# Binding a mixed greasy and charged surface on a Trichonephila Pol polyprotein

The site posed a problem of mixed chemistry. Leucine, isoleucine and aromatic side chains lay across a mostly helical surface, interspersed with arginines, lysines and acids. A binder had to cover the nonpolar groups while leaving the charged ones either a partner or access to water.

The target was the retrovirus-related Pol polyprotein from transposon TNT 1-94 of Trichonephila, possibly a single domain of it.

Target sequence: MFKIWKIGSLDEPDEGATYKEKWDFQLRKDRCYTLIYTNISSDLKNLITETTDGVVAWKILKDHFEPATRTRIIQLLDEFFGTRCQPGEDAGIFIPRVKTAANRLQEVSHKLDDLYIGIQLIRWLPQEFQSSVQQIYKWKEEDFTAVKIEVELI

The starting design was a 90-residue minibinder that met the target through its first two helices.

Starting sequence: YDIEEIERDFKKLRKILKKKIKKVLKKIRKSKSKREKKRLIKKLDWYFDLEFKIWVWIIKLQILKQNGKLNKKSKKIFKKFIKLIWRLVI

In silico complex, binder last:
């Protein structure tokens, strides 16, 4: 799949630029528009029909998706950091709930630091796991990973 | 004090908190005292929750910027909040 690379990095020629330099910049904007137009769904094409400028088209598409994406990230952050072992909940159910919340967040945002997944796994465990939790806190930094923590808790 | 500076300061605070989380974990690992370890674990939880809250606030700031709803009162509130967090962390 082609990346729509660095559209925001298109350098506009300054006021002193030659006619050729200004013409080359216009060609790059047109080429960028064509790449965008040919690679998006017909529903999305309707958002950019009023321009032929690739920089403008990219901005329109970016603005269209960013509000929903940001709201979704907030929702998933609240879900991940709010995942707590419930009264009577088995750890074999709780641990997958944390992993699922982490995976959903990572699908729509930056990769979550594995350290954070590990902390979330151990900070809400019931009393019966506290002996294991105390051992996990003694581990070296390189061993403090979600995978190793899961093995220890199971 | 504009929106870009507010966002930059929040991102700086996140980097500092991430370093403090790692440092506290190292101190917990080396702790010889049950009482000190318990205190350090509470501090870890506090830093972790604060890091999460700052992450959410950055995204809310970005939403407000996009919607054009960031006014002078909102900027003052964020500035006060950054100062408070800075004093508590540093």
């Amino acid at each position: 799949m082609f990346k729509i690379w660095k559209i925001g990095s298109l350098d506009e020629p300054d006021e002193g630029a030659t006619y050729k330099e200004k013409w080359d910049f216009q060609l790059r904007k047109d080429r960028c528009y064509t790449l965008i137009y040919t690679n998006i769904s017909s529903d999305l094409k309707n958002l950019i029909t009023e321009t032929t400028d690739g920089v403008v088209a990219w901005k329109i598409l970016k603005d269209h998706f960013e509000p929903a994406t940001r709201t979704r990230i907030i929702q998933l952050l609240d879900e991940f950091f709010g995942t707590r072992c419930q009264p009577g909940e088995d750890a074999g159910i709780f641990i997958p709930r944390v992993k699922t919340a982490a995976n959903r967040l990572q699908e729509v945002s930056h990769k979550l630091d594995d350290l954070y997944i590990g902390i979330q796994l151990i900070r809400w465990l019931p009393q019966e796991f506290q002996s294991s939790v105390q051992q996990i806190y003694k581990w070296k930094e390189e061993d403090f990973t979600a995978v190793k923590i899961e093995v220890e808790l199971i | 004090y504009d929106i870009e500076e507010i966002e930059r300061d929040f991102k700086k605070l996140r980097k500092i908190l991430k370093k403090k989380i790692k440092k506290v974990l190292k101190k917990i690992r080396k702790s010889k005292s049950k009482r000190e370890k318990k205190r350090l674990i509470k501090k870890l939880d506090w830093y972790f929750d604060l890091e999460f809250k700052i992450w959410v606030w950055i995204i809310k700031l970005q939403i407000l910027k996009q919607n054009g709803k960031l006014n002078k009162k909102s900027k003052k509130i964020f500035k006060k909040f950054i100062k408070l967090i800075w004093r508590l962390v540093i």

All structures and binding effects described here were predicted by computation, and none was measured in a laboratory. Every mutation was made in the binder.

## Along the binder's second helix

Trial 1 changed I to V at position 59. With valine in place, the binder was predicted to match the starting design. Isoleucine had rested against the target's R70, I73 and I74, and valine, one carbon smaller, no longer reached I73. New contacts from binder W55 to target F81 and from binder Q66 to target E66 may have offset that loss. I59 stayed.

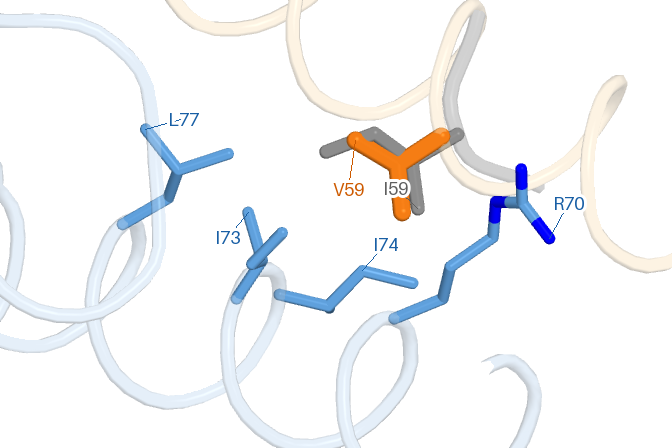
I to V at binder position 59 beside target R70, I73, I74 and L77, with the old side chain gray, the new one orange and target residues blue. Only one of the repeated predictions is pictured each time, with dashes for its possible hydrogen bonds; the text goes by what most predictions agree on, which may be fewer bonds.

Trial 2 changed K to Y at position 37, early in helix 2. Versus the starting design, this variant was computed to be the stronger binder. Lysine had only grazed the target's Q134 and K138, whereas tyrosine lay against Q134 and Y137. A broad, rigid ring probably covered this patch better than a flexible charged chain. Binder S31 also gained a backbone hydrogen bond to target K138, and binder L44 and W55 reached target Y137 and K111, respectively, although binder R29 stopped packing against target W139. This became the best design so far.

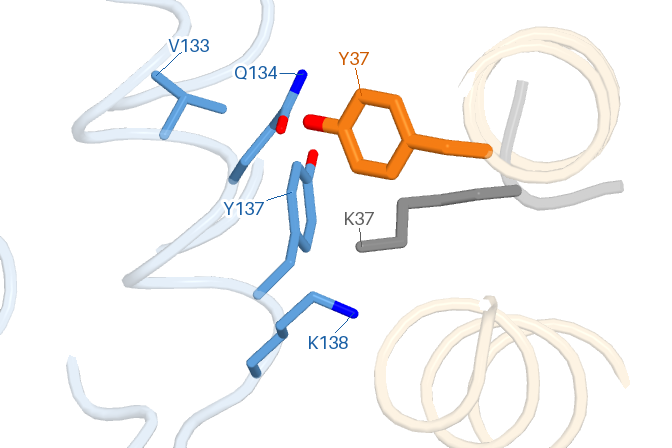
K to Y at binder position 37, with target V133, Q134, Y137 and K138.

Trial 3 changed D to N at position 45. Against the best design so far, the variant tied on predicted affinity. Aspartate had formed a salt bridge with target R123, which the neutral amide merely brushed. The bridge seemed dispensable, perhaps because binder D49 also paired with that arginine, or because binder V56 gained contact with target I74. D45 was retained.

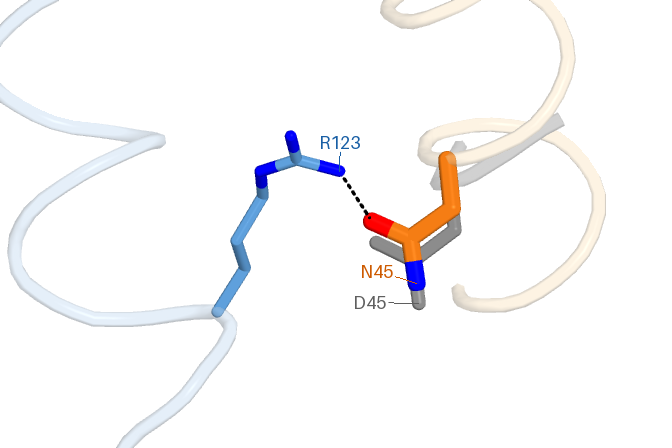
D to N at binder position 45, next to target R123.

Trial 4 changed F to Y at position 52. Modelled binding strength seemed level with that of the best design so far. Both rings sat against the target's L77, D78 and F81, and the new hydroxyl added a hydrogen bond to D78. That bond may only have repaid the cost of taking the polar groups out of water. The mutation was not kept.

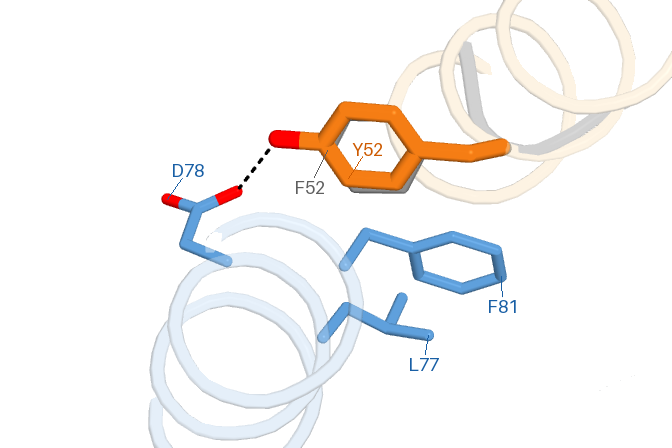
F to Y at binder position 52, with target L77, D78 and F81.

## Around target Y116, R123 and K138

Trial 5 combined R to M at position 29, in helix 1, with D to T at position 49, in helix 2. The prediction was that this variant bound the target worse. Methionine kept arginine's contact with target K138 but could not replace its hydrogen bond to the backbone of target W139. Threonine gave up the salt bridge to target R123 and found no lasting partner. Among other shifts, binder S31 lost its backbone hydrogen bond, while binder K22 gained a salt bridge to target E141. The lost polar links plausibly explained the decline, but neither mutation could be blamed alone. Both were dropped.

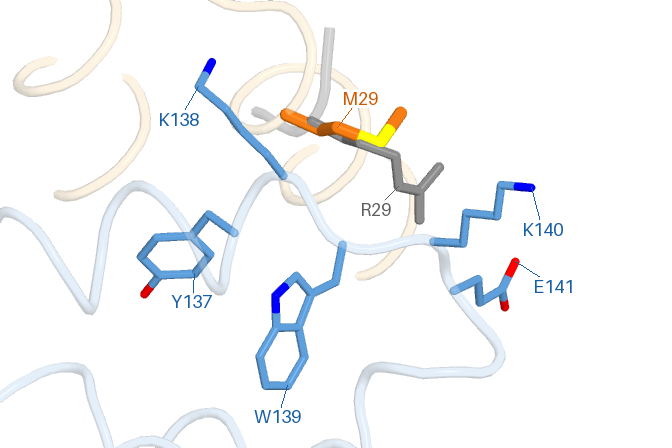
R to M at binder position 29, with the target stretch from Y137 to E141.

Trial 6 paired K to P at position 18, in helix 1, with E to F at position 51, in helix 2. With both in place, the binder appeared in the prediction to match the best design so far. Each original residue had leaned on target Y116, and E51 had also hydrogen-bonded to it. Proline scarcely reached that tyrosine, while phenylalanine kept contact without the bond. Since proline also tends to disrupt helices, the contacts did not readily explain the tie. Neither mutation was carried forward.

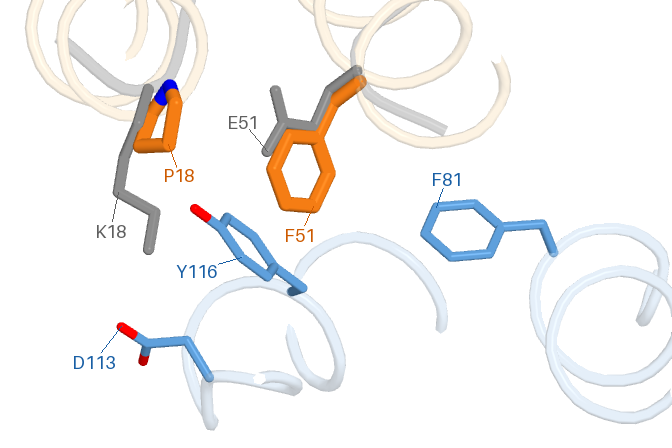
K to P at binder position 18 and E to F at 51, with target F81, D113 and Y116.

Trial 7 changed F to W at position 48, midway along helix 2. Versus the best design so far, this was expected to be the weaker binder. Tryptophan met the same target residues as phenylalanine, namely F81, Y116, I119 and R123, while binder W55 lost contact with target K111. The larger ring found no new partner and may have crowded the interface. F48 stayed.

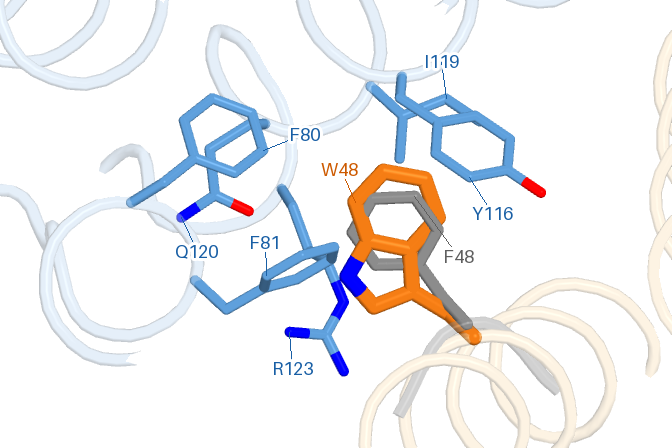
F to W at binder position 48, among target F80, F81, Y116, I119, Q120 and R123.

Trial 8 changed F to V at position 48. Against the best design so far, it tied on computed affinity. Valine still touched the target's F81, I119 and R123 but fell short of Y116, and binder K18 also lost contact with that tyrosine. The position apparently tolerated a smaller hydrophobic group more easily than a larger one. The design was left unchanged.

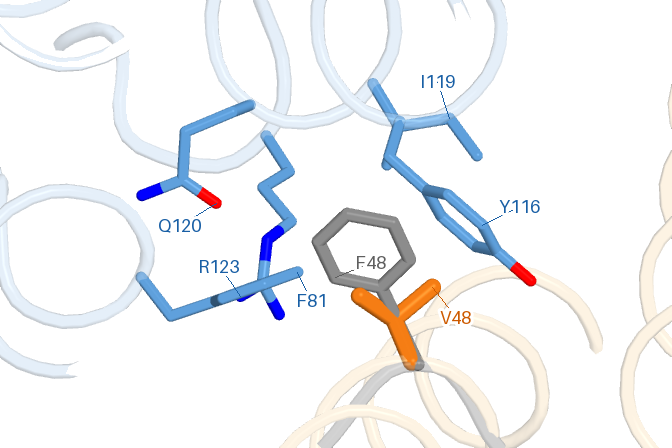
F to V at binder position 48, among target F81, Y116, I119, Q120 and R123.

## The middle and far end of helix 2

Trial 9 combined E to D at position 51 with F to Y at position 52. Predicted binding strength was higher than for the best design so far. Aspartate preserved both the packing and the hydrogen bond with target Y116. Tyrosine kept the ring contacts and again bonded to target D78, and binder K18 settled against target D113. Because Y52 alone had tied, the gain seemed to require D51, either by itself or together with Y52. A shorter acid might make the same bond while giving up less flexibility. Both mutations joined Y37 in the best design so far.

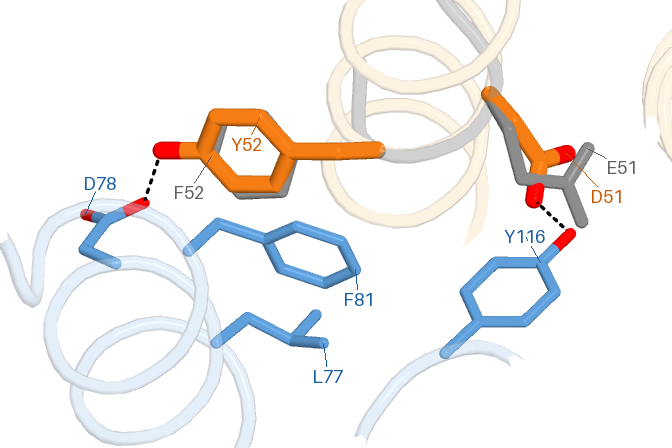
E to D at binder position 51 and F to Y at 52, with target L77, D78, F81 and Y116.

Trial 10 combined F to V at position 48 with Q to D at position 66. As modelled, the variant bound about as well as the best design so far. Valine kept the target's F81, Y116 and I119 but lost R123. Glutamine had touched target P67 and hydrogen-bonded to target R70. Aspartate instead formed a salt bridge with R70 but sat near the target's E66, so repulsion may have cancelled the attraction. Neither mutation was kept.

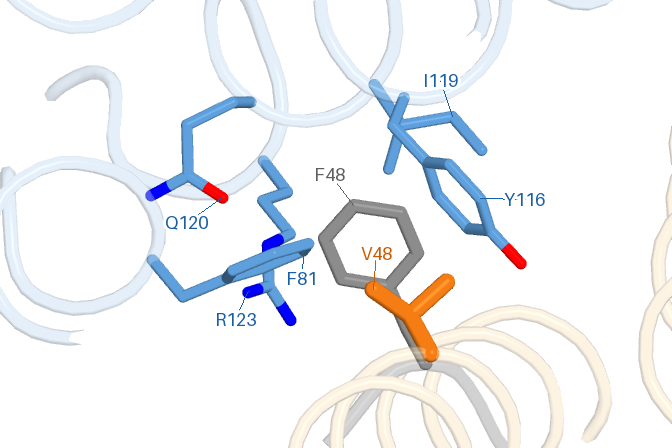
F to V at binder position 48, with target F81, Y116, I119 and R123.

Trial 11 made F to V at position 48 alone, now alongside D51 and Y52. With valine in place, the binder was again predicted to match the best design so far. Position 48 lost its contact with target R123. Binder I21 gained packing against target Y116 as binder D51 lost it, and binder K22 parted from target L115. This tie suggested that D66 had also been roughly neutral in the previous trial. F48 remained.

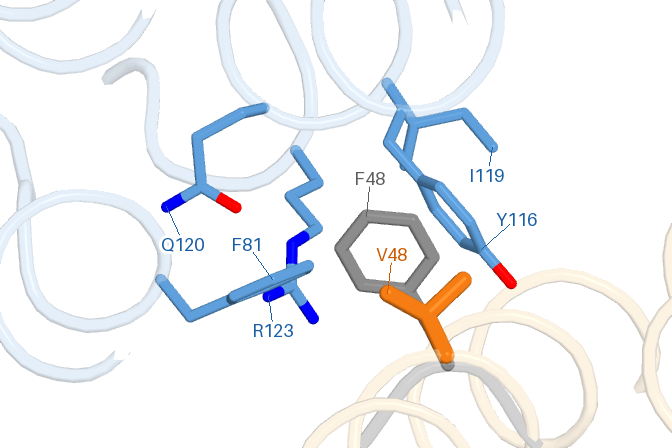
F to V at binder position 48, beside target F81, Y116, I119, Q120 and R123.

## From target Y137 across to L77

Trial 12 paired K to R at position 26, in helix 1, with I to R at position 41, in helix 2. Versus the best design so far, the variant was computed to be an equally good binder. Either residue at 26 only skimmed target E141. Arginine at 41 kept isoleucine's contact with target Y137 and added a hydrogen bond to target Q130, but binder L44 lost target I119, possibly an even trade. The pair was set aside.

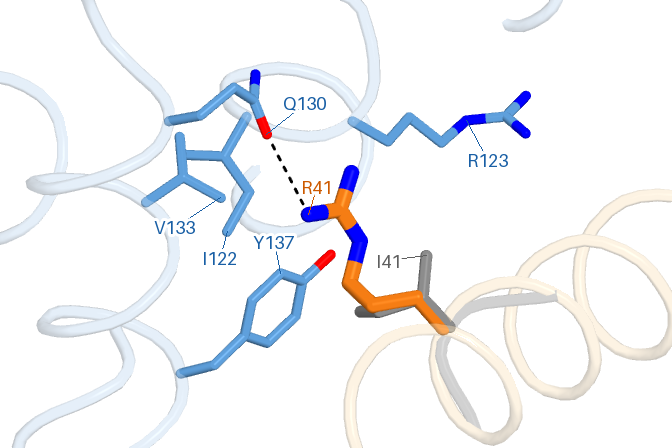
I to R at binder position 41, with target I122, R123, Q130, V133 and Y137.

Trial 13 combined D to I at position 49 with W to F at position 55, both in helix 2. Against the best design so far, the variant lost on predicted affinity. Isoleucine could not keep the salt bridge to target R123. Tryptophan had spanned the target's L77, F81, K111 and L112, whereas the smaller phenylalanine reached only L77 and H110. Binder L44 also lost target I119. Both variants lacking D49 had now fared worse, which hinted that its charge mattered, though each carried a second mutation. D49 and W55 stayed.

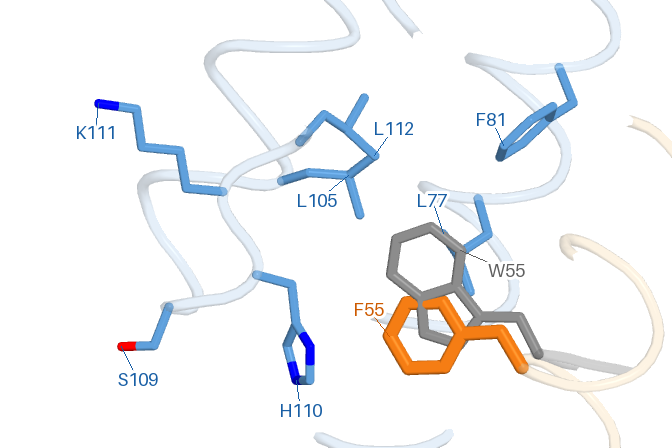
W to F at binder position 55, with target L77, F81, L105, H110, K111 and L112.

## The edge around target R70

Trial 14 changed I to K at position 63 and Q to D at position 66, late in helix 2. Computed binding strength seemed level with that of the best design so far. Lysine lay along target R70 as isoleucine had, and added a hydrogen bond to target T71. Aspartate exchanged glutamine's hydrogen bond to R70 for a salt bridge and gave up target P67. Competition from water may have limited the value of these polar links. Neither mutation was adopted.

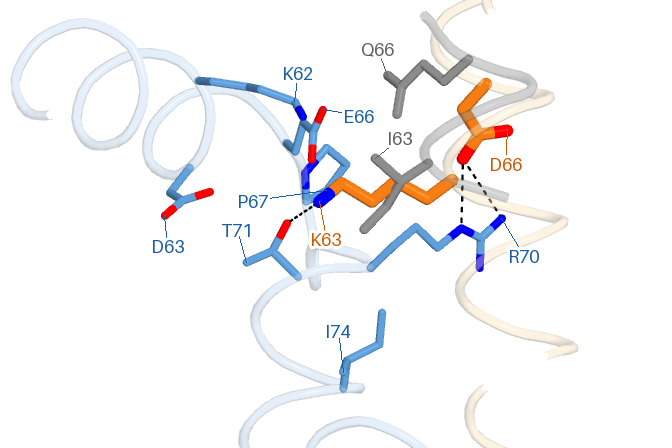
I to K at binder position 63 and Q to D at 66, with target E66, P67, R70, T71 and I74.

Trial 15 paired I to V at position 21, in helix 1, with Q to E at position 66. The predicted result was about the same binding as for the best design so far. Both residues at 21 made only glancing contact with the target's L115, Y116 and I119. Glutamate left target P67 and formed a salt bridge with target R70, but approached the like charge of the target's own E66. Binder K18 also lost its salt bridge to target D113. Gains and losses may have balanced, and the design stayed as it was.

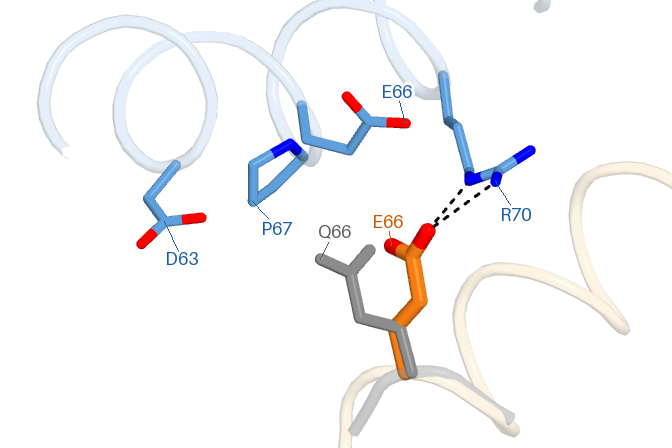
Q to E at binder position 66, with target D63, E66, P67 and R70.

## The whole interface

The best design overall carried K to Y at position 37, E to D at position 51 and F to Y at position 52. It was predicted to bind better than the start, and its interface was modelled with confidence.

Final sequence: YDIEEIERDFKKLRKILKKKIKKVLKKIRKSKSKREYKRLIKKLDWYFDLDYKIWVWIIKLQILKQNGKLNKKSKKIFKKFIKLIWRLVI

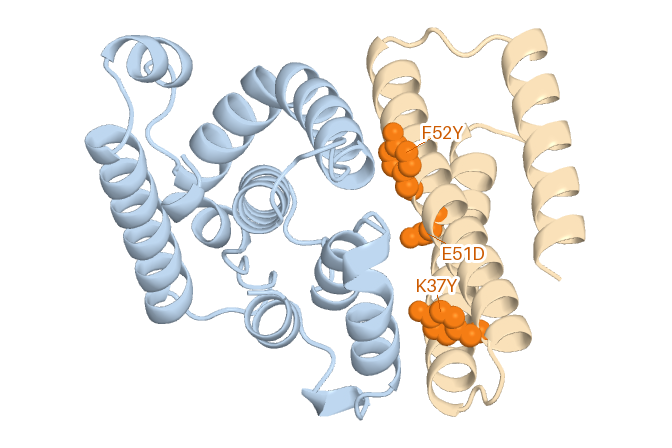
The final complex, with the target pale blue, the binder pale orange and side chains that differ from the start as orange spheres.

The predictions favored a hydrophobic face on helix 2, with binder F48, Y52, W55, V56 and I59 covering the target surface around I74, L77, F81 and I119. They also favored tyrosine over lysine at position 37, where it joined binder L25, I28, I41 and L44 around target Y137. Among polar groups, they preferred aspartate at 51 together with tyrosine at 52, hydrogen-bonded to target Y116 and D78, respectively. An acid at 49 facing target R123 was probably worth keeping, while the charge at 45 was optional.

Valine was tolerated at 48 and 59, and variants with extra polar links near target R70 brought no predicted gain. The predictions argued against tryptophan at 48, and against removing D49 together with either R29 or the large ring of W55.